Target, a PqqD family protein from Rothia: MEKQIDPLYLRAEHTAFVYETDLDDSQEGSDKLYLANLLTSELLVLEGSGPVIWDLLDEPKTANTLMTQVAETFEVSVETVEGPVLSFLSSLENQGFVQH

Starting nanobody, numbered sequentially along its chain: QVQLVESGGGSVQAGGSLRLSCVASGDISSINAMGWFRQAPGKEREGVAALITGDGRTYYADSVKGRFTVSLDNAKNTVYLQMNSLKPEDTALYYCAAALGDFGPELIEPFVQYWGQGTQVTVSA

Backbone model:
Amino acid sequence: MEKQIDPLYLRAEHTAFVYETDLDDSQEGSDKLYLANLLTSELLVLEGSGPVIWDLLDEPKTANTLMTQVAETFEVSVETVEGPVLSFLSSLENQGFVQH
Amino acid sequence: QVQLVESGGGSVQAGGSLRLSCVASGDISSINAMGWFRQAPGKEREGVAALITGDGRTYYADSVKGRFTVSLDNAKNTVYLQMNSLKPEDTALYYCAAALGDFGPELIEPFVQYWGQGTQVTVSA
Repeated sequence: MEKQIDPLYLRAEHTAFVYETDLDDSQEGSDKLYLANLLTSELLVLEGSGPVIWDLLDEPKTANTLMTQVAETFEVSVETVEGPVLSFLSSLENQGFVQH
Repeated sequence: QVQLVESGGGSVQAGGSLRLSCVASGDISSINAMGWFRQAPGKEREGVAALITGDGRTYYADSVKGRFTVSLDNAKNTVYLQMNSLKPEDTALYYCAAALGDFGPELIEPFVQYWGQGTQVTVSA
């Protein structure tokens, strides 16, 4: 019996984060997200689509679900974001902020 | 954190050439793509060219294909934009950009994670 599982991506444990807008409600146009790995003290600042993808991972999701939601958010085709979303997830996983 | 510093901008007559450079420093092992965006006066910033650092794939905007070449010197962590056959329409502030993932073949801006300060290119008729 072949086991076929669409892996769920999720935020890694021991990650602290804060959206810049949560620090100052009066700031317009700021969409940065600050991530910290509490075990290593590694800091990552996300801009653009990064905060969007992180927000979508408030629940575990497959890559296909994330691609669809990102495509809807930026009003582009899923094909346009497939490569970028997959490579972004891989990068965050390599840095210890995302897992699947 | 990654810092990007552009250089090589300037003024040139139509038909001329320029080469832009962008040096990356900091946590550069986290970068998977580097490239160039540009913003002409009164226009939205647009993707110009990008390179995937791991395998060397490149993408170009249709408006620059055949005239511009993006390349990477891994030893210097420097991405270049060779701009040939320049036109007045290429006049813009050129930004170096880097992504943790990929910009995609359409060079979409939301996937940019780090920006340089920009270097001005002016092409006179």

All structures here were predicted, and every statement about binding rests on computed assessments of their interfaces, not on measurements.

## Step 1: positions 100, 103 and 111

Three CDR3 substitutions were made in the starting design, which served as the first reference: p.Leu100Phe, p.Phe103Tyr and p.Phe111Tyr. Binder Leu100 had packed against target Leu44 and Phe88, while Phe103 only grazed target Pro84. Phe111 had rested among target Ser49, Val81, Pro84 and Val85.

The variant ranked far lower and was dropped. It could not be placed reliably on the target. Extra bulk at position 100 or a hydroxyl in the mostly nonpolar surroundings of 111 might have been responsible, but the three effects could not be separated.

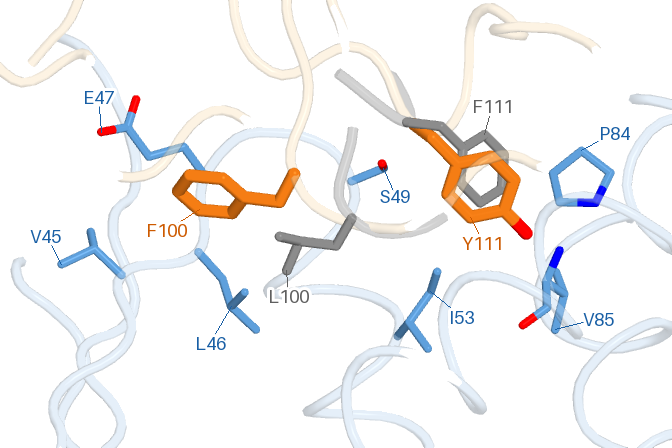
The p.Phe111Tyr and p.Leu100Phe sites near target Leu46, Ser49, Ile53, Pro84 and Val85, with old side chains in gray, new ones in orange and target residues in blue. Only one of the repeated predictions is pictured each time, with dashes for its possible hydrogen bonds; some don't hold up in repeat predictions, and the text doesn't count them.

## Step 2: positions 30, 52 and 99

This step combined p.Ser30Tyr in CDR1, p.Ile52Ser in CDR2 and p.Ala99Gly in CDR3. Binder Ser30 had lightly brushed target Ser91 and Gln95. Neither Ile52 nor Ala99 had a consistent partner on the target.

Computed binding went up, and the variant became the reference. Tyr30 packed against target Asn94 and Gln95, and its backbone hydrogen-bonded to Ser91. Ser52 and Gly99 still made no lasting contact, while binder Phe111 additionally reached target Ile53 and Val70. A larger side chain covering more helical surface was a plausible explanation, although the other two substitutions could have helped indirectly by reshaping the loops.

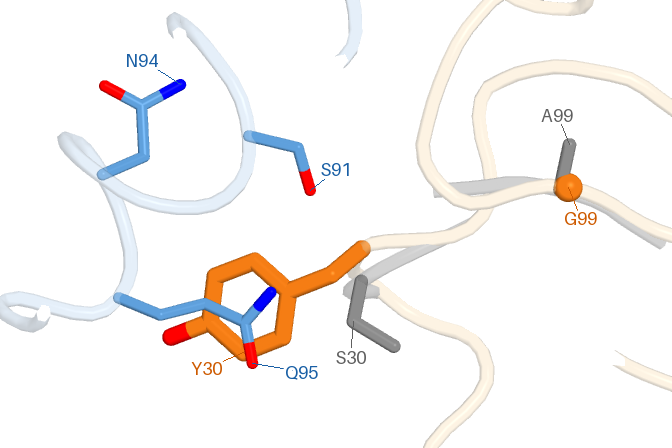
Close-up of p.Ser30Tyr and p.Ala99Gly, with target Ser91, Asn94 and Gln95.

## Step 3: positions 103, 106 and 111

Next came p.Phe103Ile, p.Glu106Asn and p.Phe111Leu, all in CDR3. In the reference, Phe103 skimmed target Pro84 and Glu106 lay against target Thr80. Phe111 occupied a pocket formed by target Ser49, Ile53, Val70, Val81, Pro84 and Val85.

Together they were expected to reduce affinity sharply, so the reference stood. No dependable binding mode emerged. Leucine is hydrophobic but smaller than phenylalanine and may have underfilled the pocket, though the changes at 103 and 106 could also have contributed.

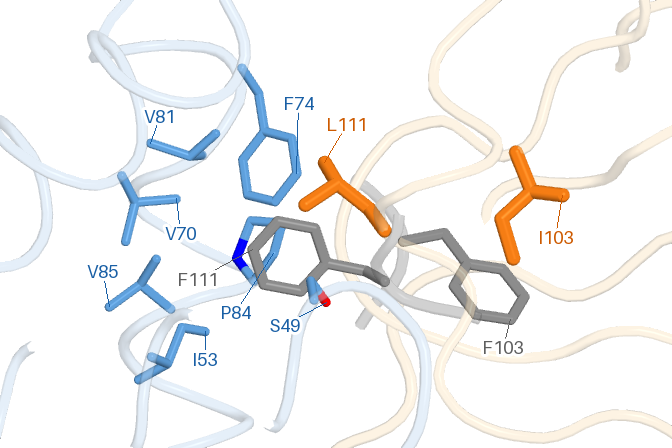
The p.Phe111Leu and p.Phe103Ile substitutions, shown with target residues including Ser49, Ile53, Val70 and Pro84.

## Step 4: positions 108, 110 and 111

Here p.Phe111Leu was joined by p.Ile108Pro and p.Pro110Asp. Binder Ile108 had packed on target Thr80. Pro110, next to the pocket-filling Phe111, had leaned on target Phe74 and used its backbone to hydrogen-bond with both the backbone and side chain of target Ser49.

This combination ranked far below the reference and was discarded. Its position on the target was uncertain. Proline restricts the backbone, so removing one and adding another may have distorted CDR3. A charged aspartate beside target Phe74 and a smaller residue at 111 were further possible causes.

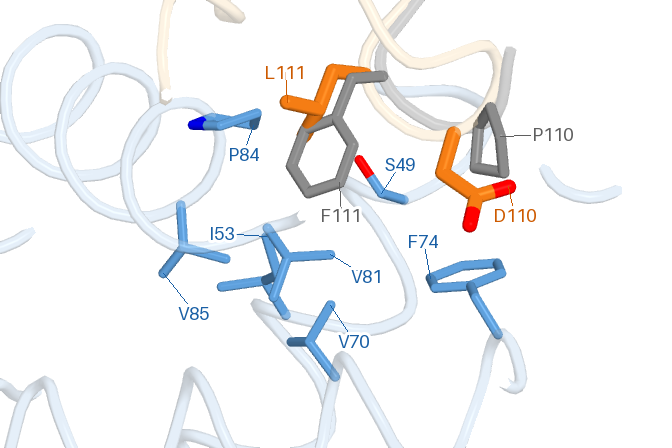
The variant carrying p.Phe111Leu and p.Pro110Asp, laid onto the earlier design's pose near target Ser49, Ile53, Phe74 and Val85.

## Step 5: position 111

The single substitution p.Phe111Asn replaced the binder ring that sat between target Ser49, Ile53, Val70, Val81, Pro84 and Val85.

Computed binding fell steeply, and Phe111 was kept. The model no longer settled on a credible complex, and this time one position accounted for the loss. Asparagine is short and polar, so it probably could neither fill this largely hydrophobic pocket nor satisfy its amide group there.

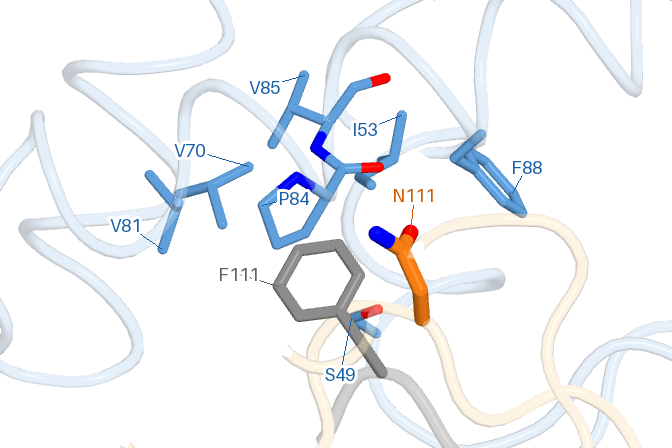
Close-up of p.Phe111Asn among target Ser49, Ile53, Val70, Val81, Pro84, Val85 and Phe88.

## Step 6: position 32

In CDR1, p.Asn32Gly removed a side chain that had made only glancing contact with target Ser87 and Ser91.

The ranking was essentially unchanged, and the reference kept Asn32. Gly32 had no persistent contact with the target, while the backbone of binder Leu100 gained a hydrogen bond to target Ser91. The asparagine apparently contributed little in this design, or the new bond made up for its loss.

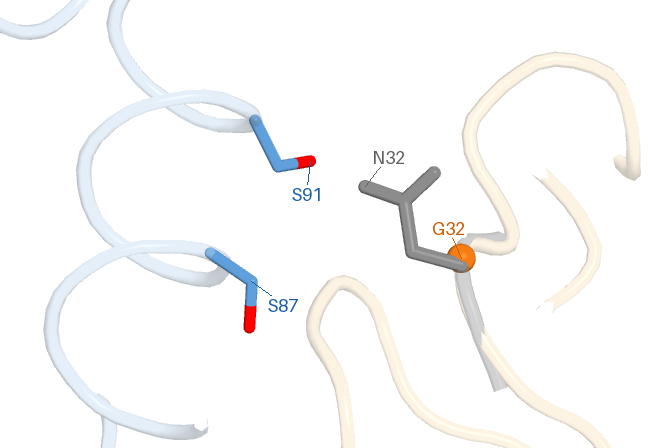
The p.Asn32Gly site beside target Ser87 and Ser91.

## Step 7: position 30

With p.Tyr30Val, a small branched residue replaced the binder tyrosine that had packed on target Asn94 and Gln95 and formed a backbone hydrogen bond to Ser91.

Computed binding held about level, so Tyr30 stayed. Val30 retained the packing on Gln95 but lost the other two interactions, and the backbone of binder Leu100 again picked up target Ser91. An aromatic ring therefore seemed optional here. Some packing against Gln95 may have been sufficient.

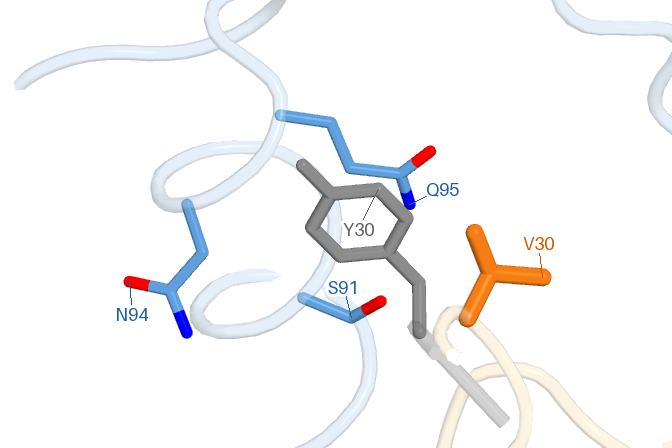
Close-up of p.Tyr30Val with target Ser91, Asn94 and Gln95.

## Step 8: position 100

The substitution p.Leu100Ala shortened the CDR3 side chain that had spanned Leu44 on a target strand and Phe88 on a target helix.

It was predicted to reduce affinity greatly and was not retained. Ala100 still touched Phe88 but no longer reached Leu44. A new hydrogen bond from binder Glu106 to target Thr80 did not compensate. The likely lesson was that this hydrophobic patch needed a side chain long enough to bridge both residues.

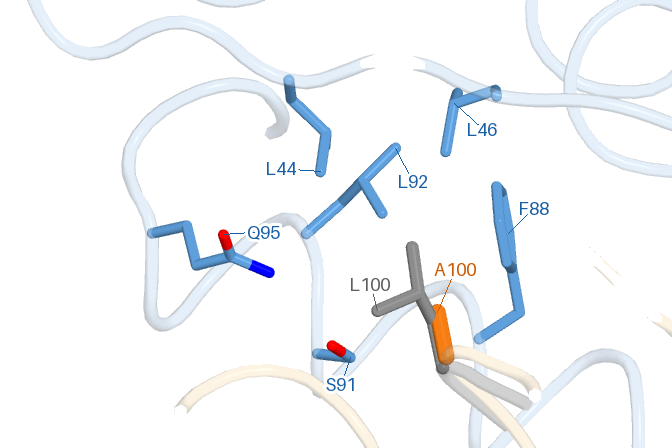
The p.Leu100Ala substitution, with target residues including Leu44, Leu46, Phe88 and Leu92.

## Step 9: positions 33 and 108

This step paired p.Ala33Ser in CDR1 with p.Ile108Leu in CDR3. Binder Ala33 had no regular contact with the target, and Ile108 had rested on target Thr80.

The pair ranked higher and was carried forward as the new reference. Leu108 touched target Val81 as well as Thr80, while Ser33 remained off the interface. Binder Phe111 lost its contact with target Val70 in this model. Leucine branches farther from the backbone than isoleucine and may have fitted the helix better, but an indirect benefit from Ser33 could not be excluded.

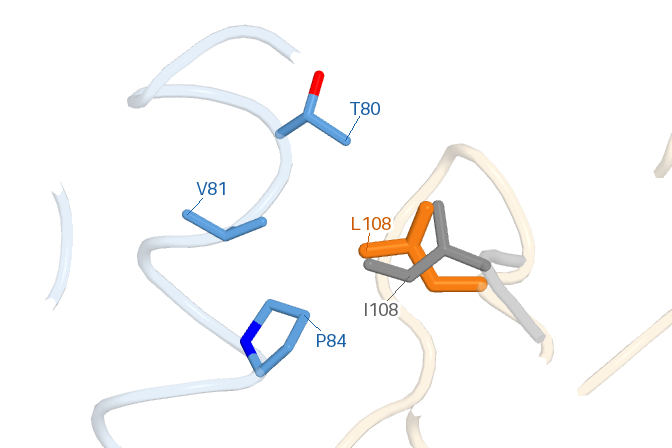
Close-up of p.Ile108Leu near target Thr80, Val81 and Pro84.

## Step 10: positions 101, 104 and 110

Three CDR3 substitutions followed: p.Gly101Val, p.Gly104Ser and p.Pro110Phe. Gly101 had lain just within reach of target Pro84, Ser87 and Phe88, and Gly104 had grazed Pro84. Pro110 had supplied the backbone hydrogen bonds to target Ser49 and the packing on Phe74.

Computed binding dropped heavily, leaving the reference in place. No trustworthy pose was obtained. Valine may have crowded the helix at 101, or losing the proline may have loosened the loop at Ser49. No single substitution could be blamed from this variant.

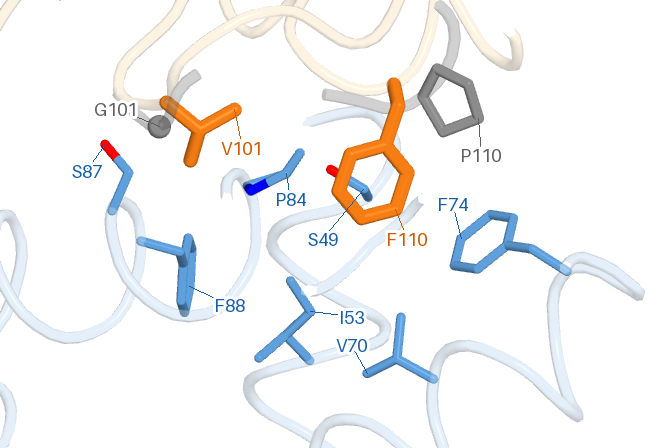
The p.Pro110Phe and p.Gly101Val sites, with target Ser49, Phe74, Pro84, Ser87 and Phe88 among the residues drawn.

## Step 11: position 101

On its own, p.Gly101Phe put a large ring where the binder's glycine had passed close to target Pro84, Ser87 and Phe88.

The design ranked much lower, and Gly101 was preserved. The variant found no convincing placement on the target. Glycine's sparse contacts evidently did not make it dispensable. There was probably little room for a side chain, or the loop needed a backbone shape that glycine adopts most easily. Either would also fit the result with valine in step 10.

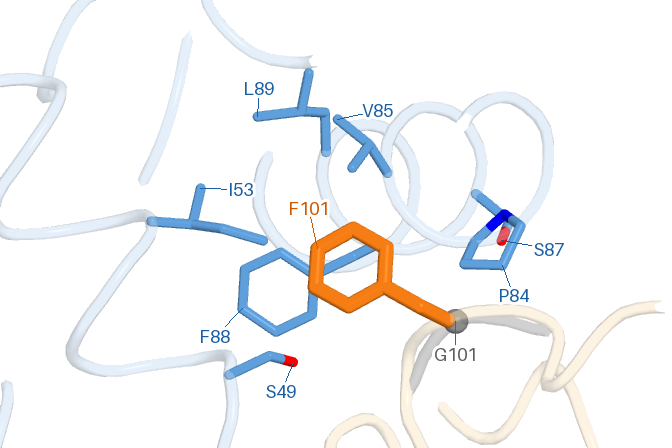
The p.Gly101Phe variant laid onto the earlier design's pose, near target Pro84, Val85, Ser87 and Phe88.

## Step 12: position 104

Now p.Gly104Ser was tested alone. The binder's Gly104 had been only marginally in contact with target Pro84.

This substitution was expected to enhance affinity, and the variant took over as the reference. Ser104 itself made no sustained contact with the target. Elsewhere, the binder's framework residue Gln1 packed on target Val45 and hydrogen-bonded to its backbone, and binder Asn32 packed on target Ser87.

Local contacts did not explain the gain. Serine may have limited the flexibility of CDR3 and helped seat the binder. The result also suggested that the loss in step 10 had come from position 101, position 110 or both.

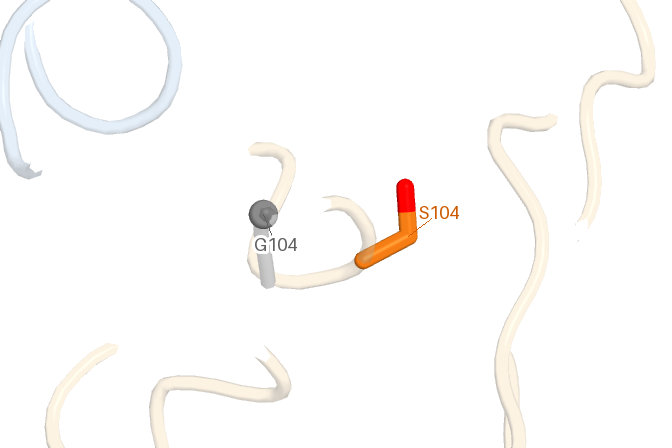
Close-up of p.Gly104Ser with the old binder laid onto the new pose, where no target residue is near enough to be drawn.

## Step 13: positions 100, 101 and 113

This variant carried p.Leu100Trp, p.Gly101Phe and p.Gln113Met. Binder Leu100 had bridged target Leu44 and Phe88, with Gly101 close to Pro84, Ser87 and Phe88. Gln113 had hydrogen-bonded to the backbone of target Val45 and Glu47 and packed on Leu46.

A large fall in computed binding ruled it out. The complex could not be modelled with confidence. Phe101 had been enough to cause such a loss in step 11, so little could be concluded about the other two. In principle, tryptophan could overcrowd the patch at 100, and methionine lacks the amide that glutamine offered to the strand.

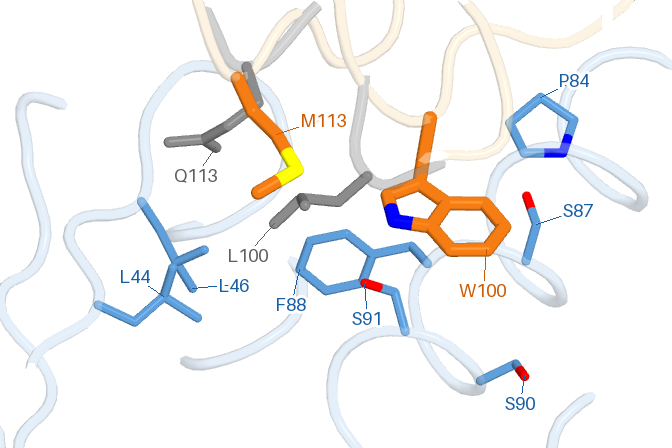
The variant with p.Leu100Trp and p.Gln113Met, laid onto the earlier design's pose near target Leu44, Leu46 and Phe88.

## Step 14: positions 102, 110 and 111

The substitutions were p.Asp102Ile, p.Pro110Asn and p.Phe111Asn. The backbone of binder Asp102 had hydrogen-bonded to target Ser87, and Pro110 had engaged Ser49 and Phe74. In this reference, Phe111 touched target Ser49, Ile53, Val70, Pro84 and Val85.

The variant ranked well below the reference, by a wide margin, and was set aside. Its binding mode remained unresolved. Given step 5, the polar Asn111 was probably sufficient to explain this, which left the effects at 102 and 110 unknown.

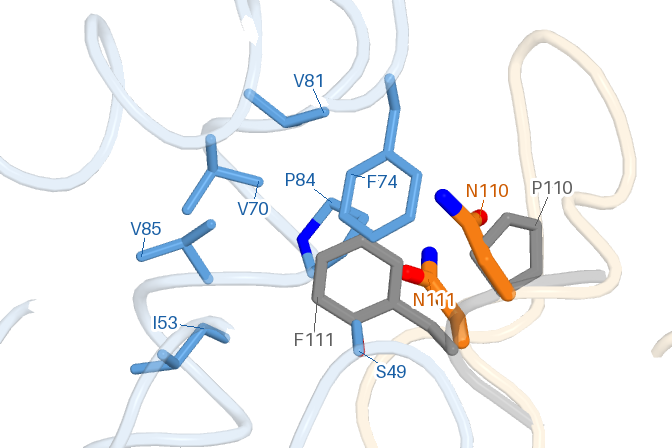
The variant with p.Phe111Asn and p.Pro110Asn, laid onto the earlier design's pose near target Ser49, Ile53, Phe74 and Val85.

## Step 15: positions 30 and 104

Two starting residues were restored by p.Tyr30Ser and p.Ser104Gly. Binder Tyr30 had packed on target Asn94 and Gln95, with a backbone hydrogen bond to Ser91. Ser104 had no stable target contact.

Computed binding went down, so Tyr30 and Ser104 remained. Ser30 only skimmed target Ser91 and Gln95, and Gly104 again grazed Pro84. Binder Gln1 lost its hydrogen bond to target Val45, and Phe111 lost touch with Val70. Undoing the gain of step 12 could explain the decline, and thinner packing at position 30 may have added to it.

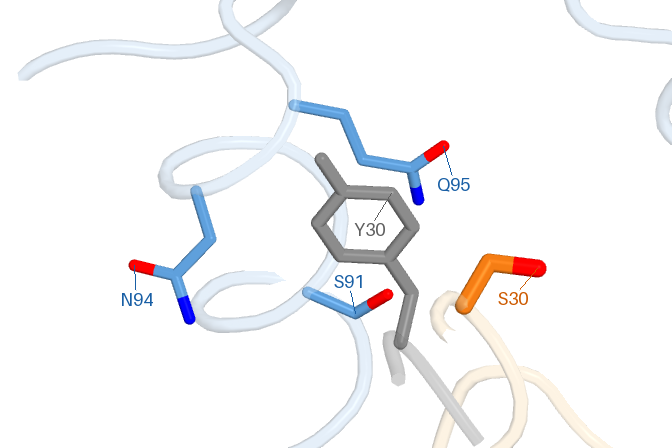
Close-up of p.Tyr30Ser with target Ser91, Asn94 and Gln95.

## Step 16: position 111

With p.Phe111Met, a flexible hydrophobic chain replaced the binder ring that had contacted target Ser49, Ile53, Val70, Pro84 and Val85.

The variant ranked lower and was not adopted. Met111 kept Pro84 and reached target Phe88 but lost Ser49, Ile53, Val70 and Val85. Binder Leu108 gained a contact with target Pro84. Methionine preserved a modelled complex where asparagine had not, which suggested that hydrophobicity helped but that the pocket also favored the breadth and rigidity of a phenyl ring.

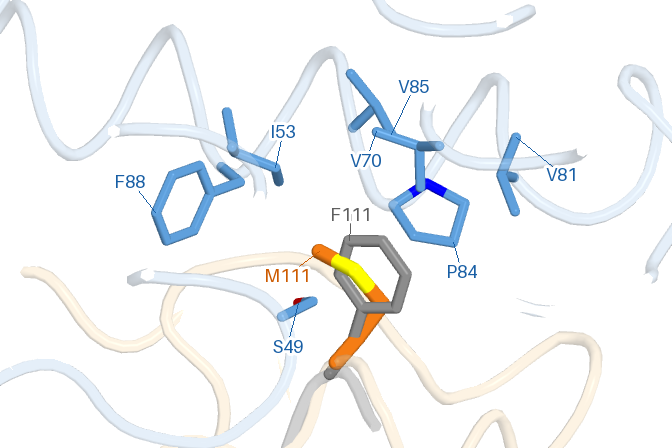
The p.Phe111Met substitution among target Ser49, Ile53, Val70, Val81, Pro84, Val85 and Phe88.

## The resulting design and the target's preferences

The best design was the reference from step 12. It ranked far higher than the starting nanobody and had a confidently predicted interface. It carried p.Ser30Tyr, p.Ala33Ser, p.Ile52Ser, p.Ala99Gly, p.Gly104Ser and p.Ile108Leu.

Its sequence: QVQLVESGGGSVQAGGSLRLSCVASGDISYINSMGWFRQAPGKEREGVAALSTGDGRTYYADSVKGRFTVSLDNAKNTVYLQMNSLKPEDTALYYCAAGLGDFSPELLEPFVQYWGQGTQVTVSA

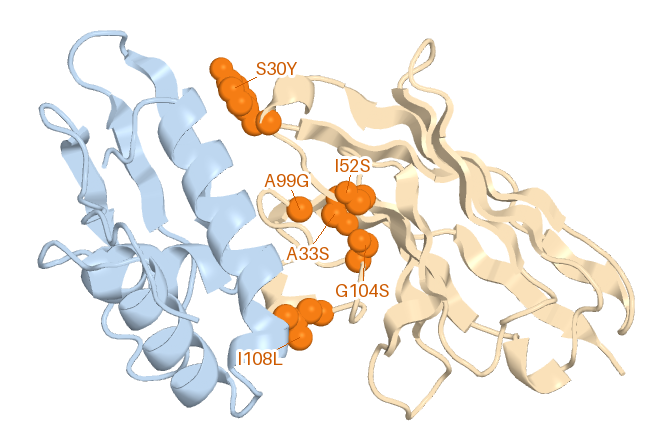
The whole final complex, with the target in pale blue, the binder in pale orange and side chains that differ from the start as orange spheres.

The predictions favored an interface carried mainly by CDR3, with the clearest evidence at three binder positions. At 111, phenylalanine best filled the pocket of target Ser49, Ile53, Val70, Pro84 and Val85. At 100, leucine supplied the hydrophobic reach to join target Leu44 and Phe88. At 101, glycine let the loop pass close to the target helix.

Other binder contacts were present in the best model but were never tested singly. Pro110 met target Ser49 and Phe74, the backbone of Asp102 bonded to Ser87, and Glu106 and Leu108 lay against Thr80. The polar Gln113 bonded to the strand backbone at target Val45 and Glu47, with Gln1 also engaging Val45.

The edges appeared more tolerant. Tyrosine and valine served about equally at binder position 30, both packing on target Gln95. Asn32 ended up bonded to the backbone of target Ser87, although glycine had been neutral there in an earlier design. Serine was favored over glycine at 104 despite making no steady contact.

The predictions argued against a polar or slimmer side chain at 111, a shortened one at 100 and bulk at 101. Larger aromatics at 100, tyrosine at 111 and replacements of Pro110 appeared only in combinations that ranked far lower, so they warranted caution without being individually ruled out.